# Side-chain swaps in a minibinder against acyl carrier protein

The target was an acyl carrier protein from Eubacteriales.

Target sequence: MALLQLTCNIYGIRMNTVDERLKTIILSTMRIGIDLEDIEEETDLINDLLFDSIQVLRLISRIEEEFAITIENEDSLVELVQNYGLLKGFIEKTVTGDSRC

Starting binder: SSEEEELVRELEFLLEEFRGADPYEQLVIIRRIKAILRKLERRGVKNREIRRYVIIEKFLVKQMEKKVKAYLRRKRRRKSQ

Here is the predicted structure of the unmutated complex.
Amino acid sequence: MALLQLTCNIYGIRMNTVDERLKTIILSTMRIGIDLEDIEEETDLINDLLFDSIQVLRLISRIEEEFAITIENEDSLVELVQNYGLLKGFIEKTVTGDSRC
Amino acid sequence: SSEEEELVRELEFLLEEFRGADPYEQLVIIRRIKAILRKLERRGVKNREIRRYVIIEKFLVKQMEKKVKAYLRRKRRRKSQ
């Protein structure tokens, strides 16, 4: 445990952050080219980026695969996709024991 | 196919018809979509993907309805139901 944390911090061996990985998934789901910088903490994927239901489902599936998680509270899905920061925070909290960087 | 899958296919067809409809037809289509979503909810959806779809689509249909009604309110002189 301590060795893994040290290696991650010293050599920059850690992979992309949750923020970077999540933004990549969002952009790939949109099929159009906007920049990572266009996704902000308050971004609403439905109202700002105009995701439809299929795109939301695809996004959720890719998130679950990428981060090896399952989103159990289905009633929260709409809230999570309406606020990028909430979505990111949920993922970060869910994966925190496995990634100590 | 199961009844859940048949209802989802009907829902997808109505969503496509909505894109090409005028605002009064859109309200009729919205009512039909809502009826399908209520039927799915009452029966209990067992397939996880379909259940998530119903939850998300229920929210989006409410947004669609608000937009159509707002448009029609601005056209108050049109004959409405």

All structures and outcomes here were computed, and none was tested in the laboratory.

## Round 1: R51N/I56V/Q63R

R51N/I56V/Q63R was predicted to diminish binding. In the binder's third helix, N51 replaced a salt bridge to target E74 with a hydrogen bond, and the shorter V56 lost target L57. R63 only grazed the target, probably too little to repay those losses. The starting design remained the running best.

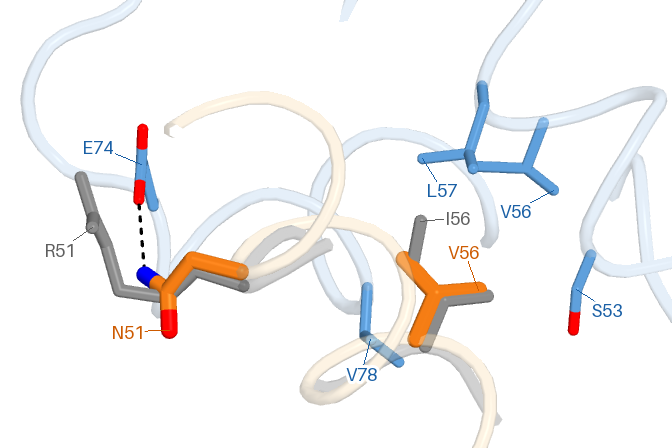
I56V and R51N, with old side chains in gray, new ones in orange, and target residues including S53, V56, L57 and E74 in blue. Only one of the repeated predictions is pictured each time, with dashes for its possible hydrogen bonds; the discussion ignores those that don't recur across predictions.

## Round 2: E12I/L15E/L60Y

E12I/L15E/L60Y came out ahead in the prediction and became the running best. The binder's first helix joined the interface: I12 rested against target I54, and the unchanged R19 formed a salt bridge with target D52. These gains may have outweighed placing E15 near that same negative charge. Binder Y60 kept only target D52 among the leucine's partners.

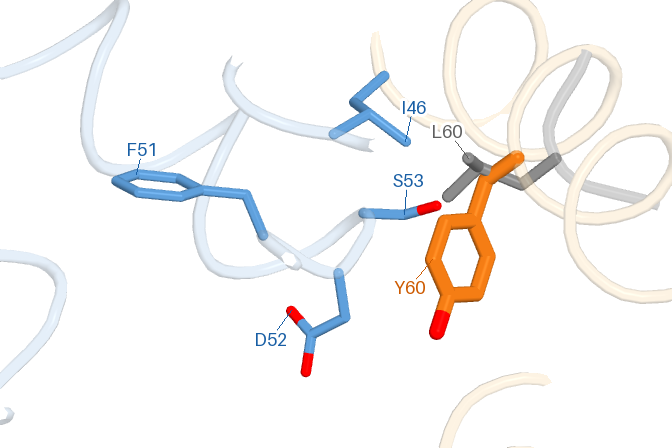
L60Y beside target I46, F51, D52 and S53.

## Round 3: I56M/E57M/Q63H

With I56M/E57M/Q63H, the modelled interface deteriorated sharply. Binder M56 traded target S53 for V78, while M57 could not supply the glutamate's hydrogen bond to that serine. Loosening both contacts plausibly cost more than H63 gained by bonding to target N47.

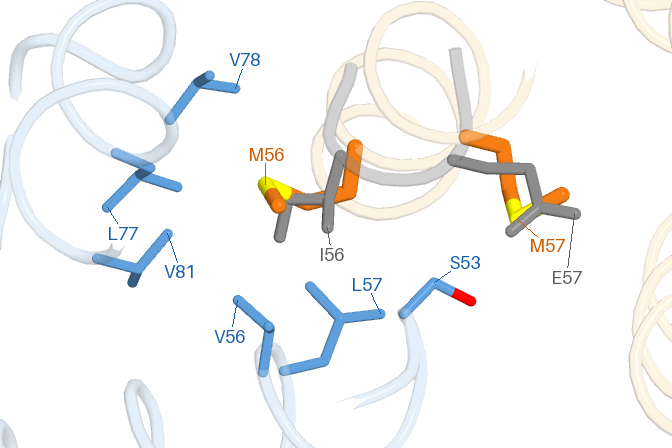
I56M and E57M near target S53, V56 and V78.

## Round 4: Y60H/K67F

Y60H/K67F was predicted to be neutral and was not kept. Histidine lay against target D52 as tyrosine had, suggesting that either ring could serve. Binder position 67 stayed at the fringe of target N47.

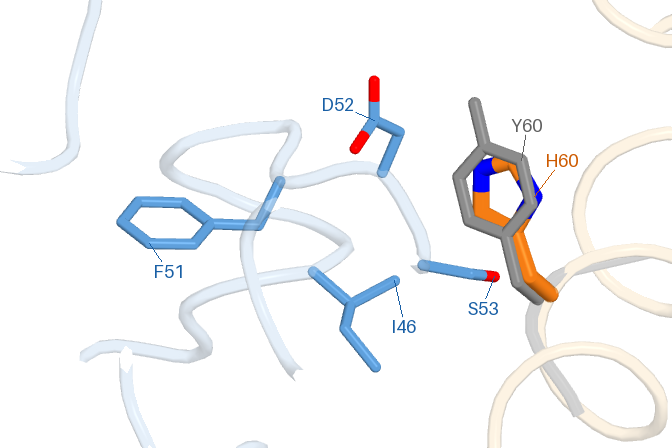
Y60H with target D52 and its neighbours.

## Round 5: E15K/R48L/E57Y

E15K/R48L/E57Y was expected to reduce affinity. K15 removed a like-charge pairing with target D52, but binder R19 lost its salt bridge there. L48 gave up a bridge to target E64, and Y57 lost the hydrogen bond to target S53. The missing polar links probably outweighed any relief from repulsion.

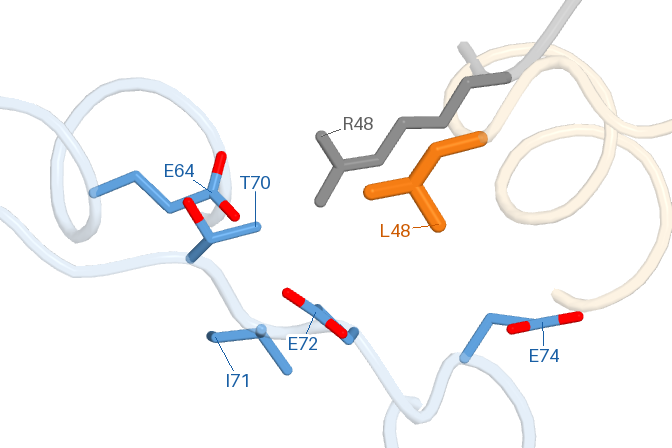
R48L near target E64, T70, I71, E72 and E74.

## Round 6: I12L/E57P

I12L/E57P came out far behind in the prediction, and the binder could not be placed reliably on the target. Proline lacks the backbone hydrogen that helices depend on, so disruption of the third helix was a likely cause.

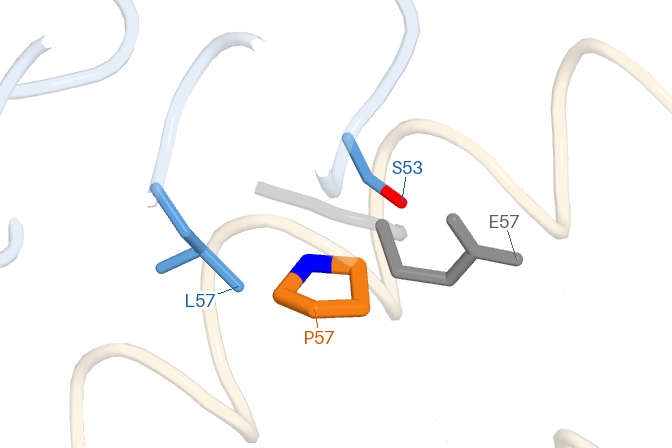
E57P with target S53 and L57.

## Round 7: R19Y/F59Q

R19Y/F59Q was predicted to be deleterious. Y19 forfeited the salt bridge to target D52. Q59 still met target V78 and Q82 but no longer covered I46, a nonpolar side chain presumably better matched by an aromatic ring.

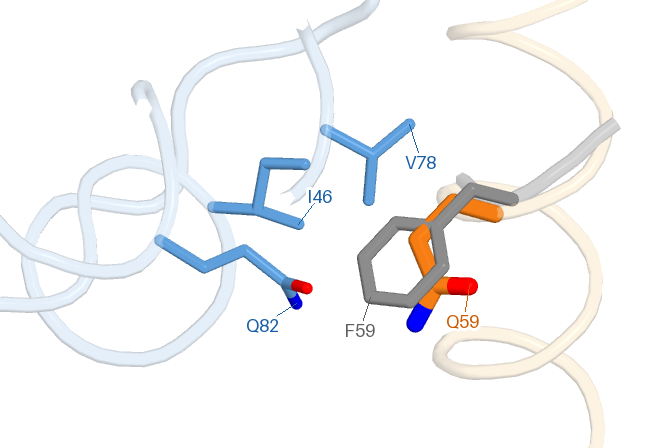
F59Q facing target I46, V78 and Q82.

## Round 8: E49L/E57Y/K67I

The modelled interface deteriorated with E49L/E57Y/K67I. Although L49 settled against target L57, the bulky binder Y57 again failed to bond with target S53, and binder R19 lost its bridge to target D52. The added nonpolar contact apparently could not compensate.

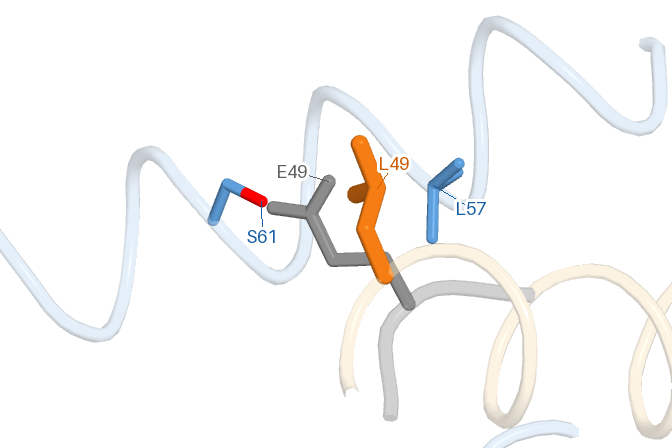
E49L beside target L57 and S61.

## Round 9: R48H/R52Y/K67R

R48H/R52Y/K67R was predicted to diminish binding greatly. Both replaced arginines had formed salt bridges with target E64, and neither successor did. Y52 kept a hydrogen bond to the backbone of target I71 but lost L77. Abandoning the acidic partner likely overwhelmed the new hydrogen bond from R67 to target N47.

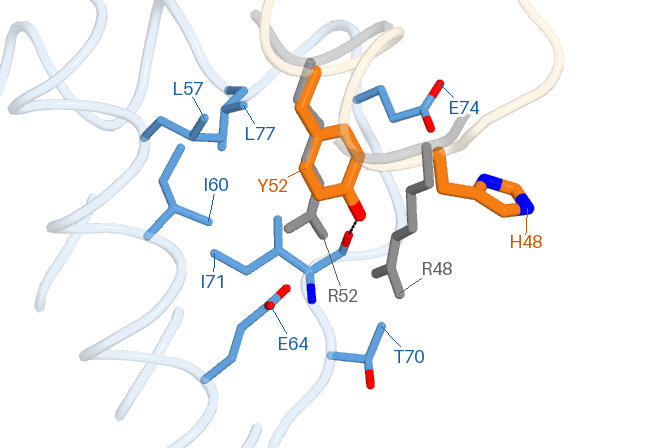
R52Y and R48H around target E64, I71, E74 and L77.

## Round 10: F59Y/K67R

F59Y/K67R was expected to enhance affinity and was carried forward. Tyrosine preserved the ring's contacts with target I46, V78 and Q82 while adding hydrogen bonds to D44 and N47. Binder R67 bonded to the backbone of target I46 and N47. Both swaps added polar links at this patch, so either could have driven the gain.

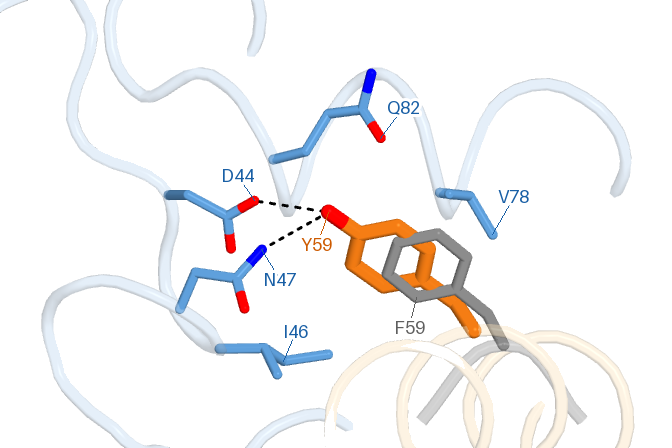
F59Y among target D44, I46, N47, V78 and Q82.

## Round 11: R19K/E57T/Q63I

The modelled interface improved with R19K/E57T/Q63I, giving a new running best. Binder R19 had by then drifted from target D52, and K19 restored the salt bridge, despite lying near the positive target R31. The compact T57 kept the hydrogen bond to target S53, which gained binder E15 as a partner too. I63 lay against target I46 and N47 without the glutamine's hydrogen bond. No swap could be credited alone.

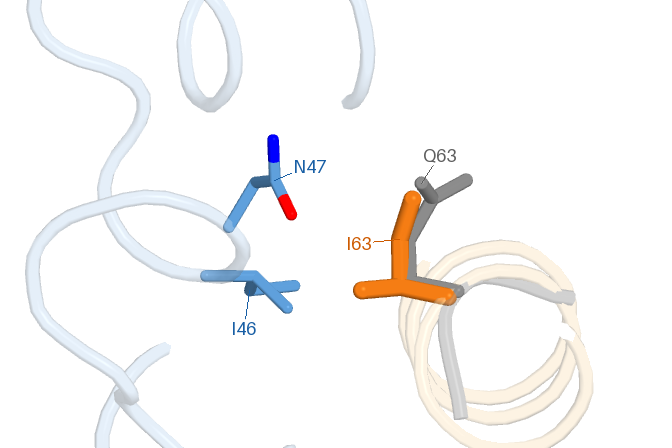
Q63I against target I46 and N47.

## Round 12: I12L/R48K/I55L

I12L/R48K/I55L came out level in the prediction, leaving the running best unchanged. The leucines preserved contacts with target I54 and E74. Binder R48 was no longer bridging to target E64, so lysine probably had little to disturb.

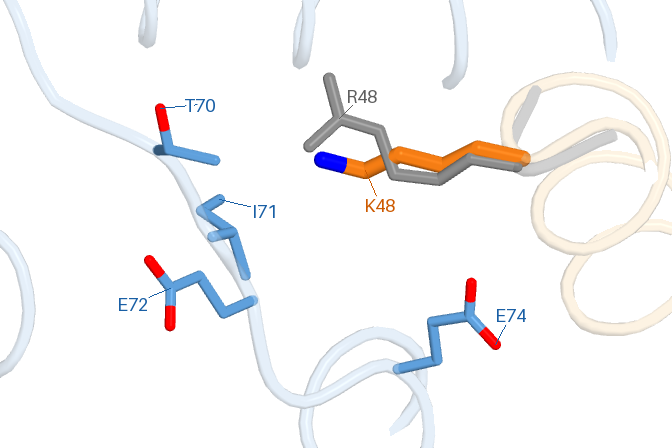
R48K near target T70, I71, E72 and E74.

## Round 13: R52L/I56F/R67Q

R52L/I56F/R67Q was predicted to be strongly deleterious. L52 lost both the salt bridge to target E64 and the backbone bond to I71, while Q67 let go of target N47. F56 spread across more nonpolar surface, including target I60, L77 and V81, but this seemed a poor substitute for the polar anchors.

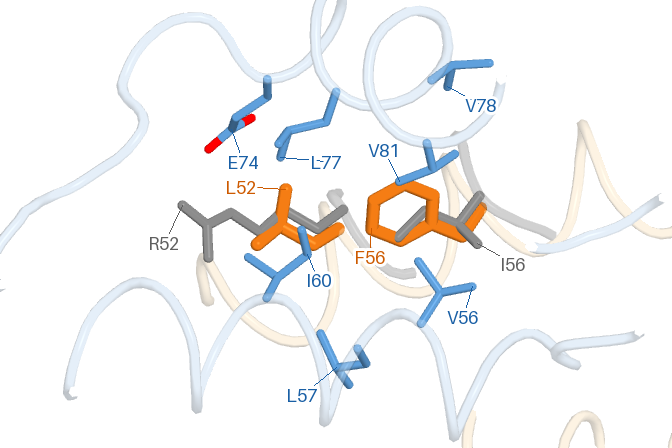
I56F and R52L amid target V56, L57, I60, E74, L77 and V81.

## Round 14: R51I/I56Y/Y59T

R51I/I56Y/Y59T was expected to reduce affinity substantially. I51 lost the salt bridge to target E74, and the small T59 retained only target V78 from the tyrosine's broad footprint. Y56 reached further, to target L57, I60 and L77, apparently without offsetting those losses.

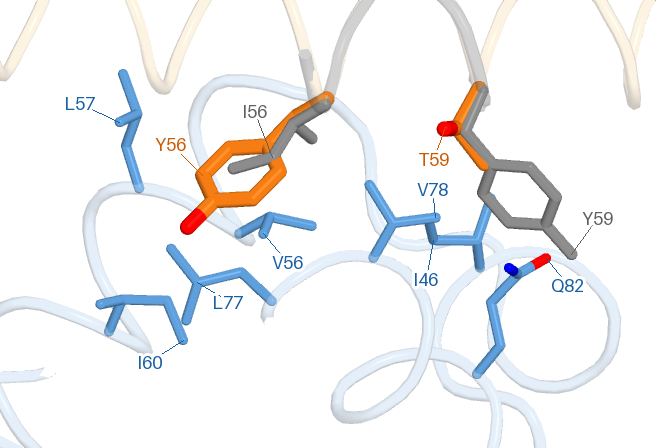
I56Y and Y59T with target I46, L57, I60, L77 and V78.

## Round 15: R51H/I55K

R51H/I55K fell far behind in the prediction. Both binder positions surrendered their close contact with target E74, and K55 paired with target D75 instead. Binder R52 picked up a bridge to target E74 but left L77, and binder Y59 lost target D44. The new charge pairs seemingly could not replace the original fit.

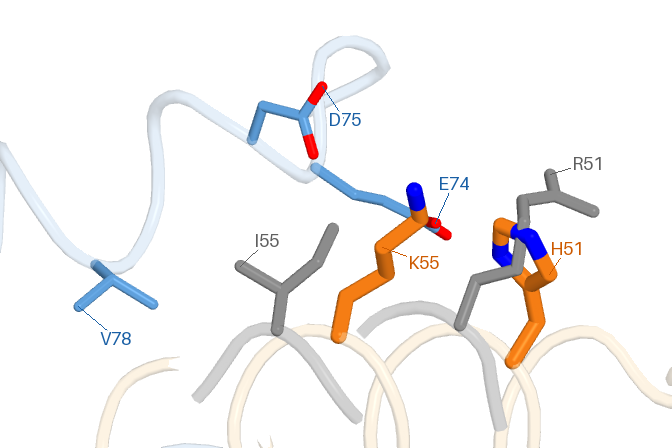
I55K and R51H beside target E74, D75 and V78.

## Round 16: I56V/Y59F

I56V/Y59F was predicted to diminish binding. V56 kept the isoleucine's partners, whereas F59 lacked the hydrogen bonds to target D44 and Q82. That pointed to the tyrosine hydroxyl as useful, though the smaller valine may also have contributed.

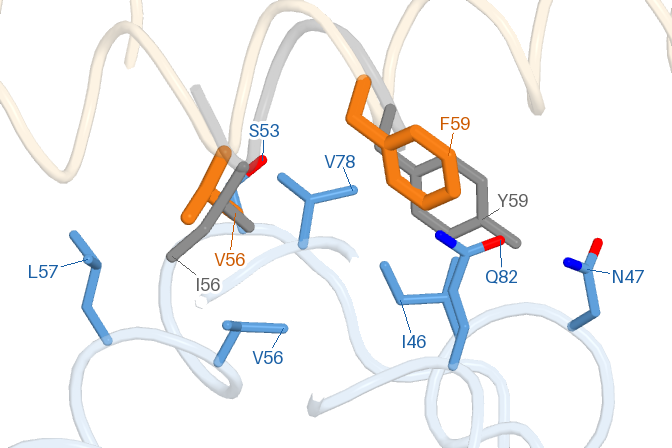
Y59F and I56V near target I46, S53, V56, V78 and Q82.

## Round 17: I55V/Y60I

I55V/Y60I was predicted to be deleterious. V55 still met target E74, and I60 kept target I46 and D52 while adding S53, so their own contacts did not explain the result. Packing lost elsewhere, such as between binder I63 and target I46, may have mattered.

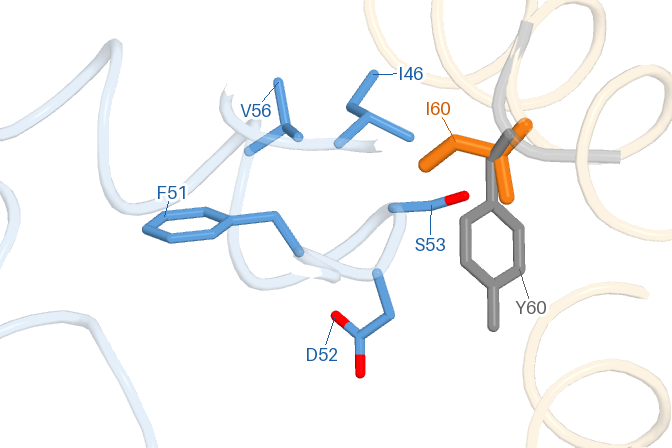
Y60I beside target I46, D52 and S53.

## The final design

The best design overall came from round 11 and finished far ahead of the start in the prediction. It carried E12I/L15E/R19K/E57T/F59Y/L60Y/Q63I/K67R.

Final binder: SSEEEELVRELIFLEEEFKGADPYEQLVIIRRIKAILRKLERRGVKNREIRRYVIITKYYVKIMEKRVKAYLRRKRRRKSQ

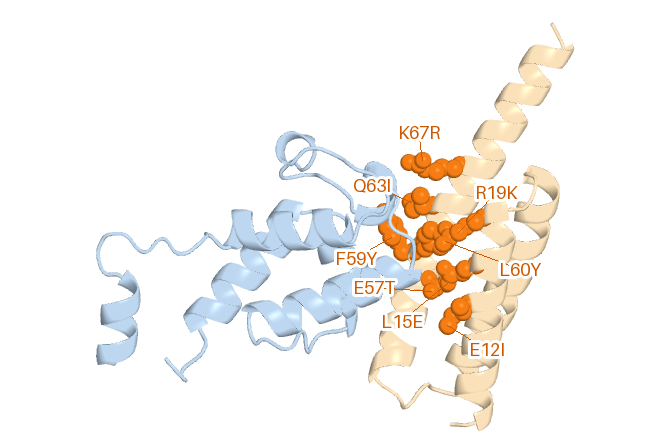
The final complex, with the target in pale blue, the binder in pale orange and side chains that differ from the start as orange spheres.

## What this target wants from a binder

Because swaps always came in groups, preferences at single positions remained inferences. The predictions favored an interface carried by the binder's third helix, with arginines facing the target's acidic residues: R51 for target E74, and R52 for target E64 and the I71 backbone. Isoleucine or leucine suited binder position 55, also against target E74.

Around target S53, they favored isoleucine at binder position 56 and a hydrogen-bonding threonine or glutamate at 57. Further along, binder Y59 combined ring packing with bonds to target D44 and Q82, a ring at 60 covered target D52, and binder I63 and R67 engaged the patch around target N47. From the first helix, a branched nonpolar residue at 12 met target I54, and a positive one at 19 paired with target D52.

The predictions argued against replacing binder R51 or R52, removing the ring at 59, or putting proline, methionine or tyrosine at 57. No design with a swap at 56 came out ahead, and extra nonpolar contact there never made up for polar anchors lost alongside it.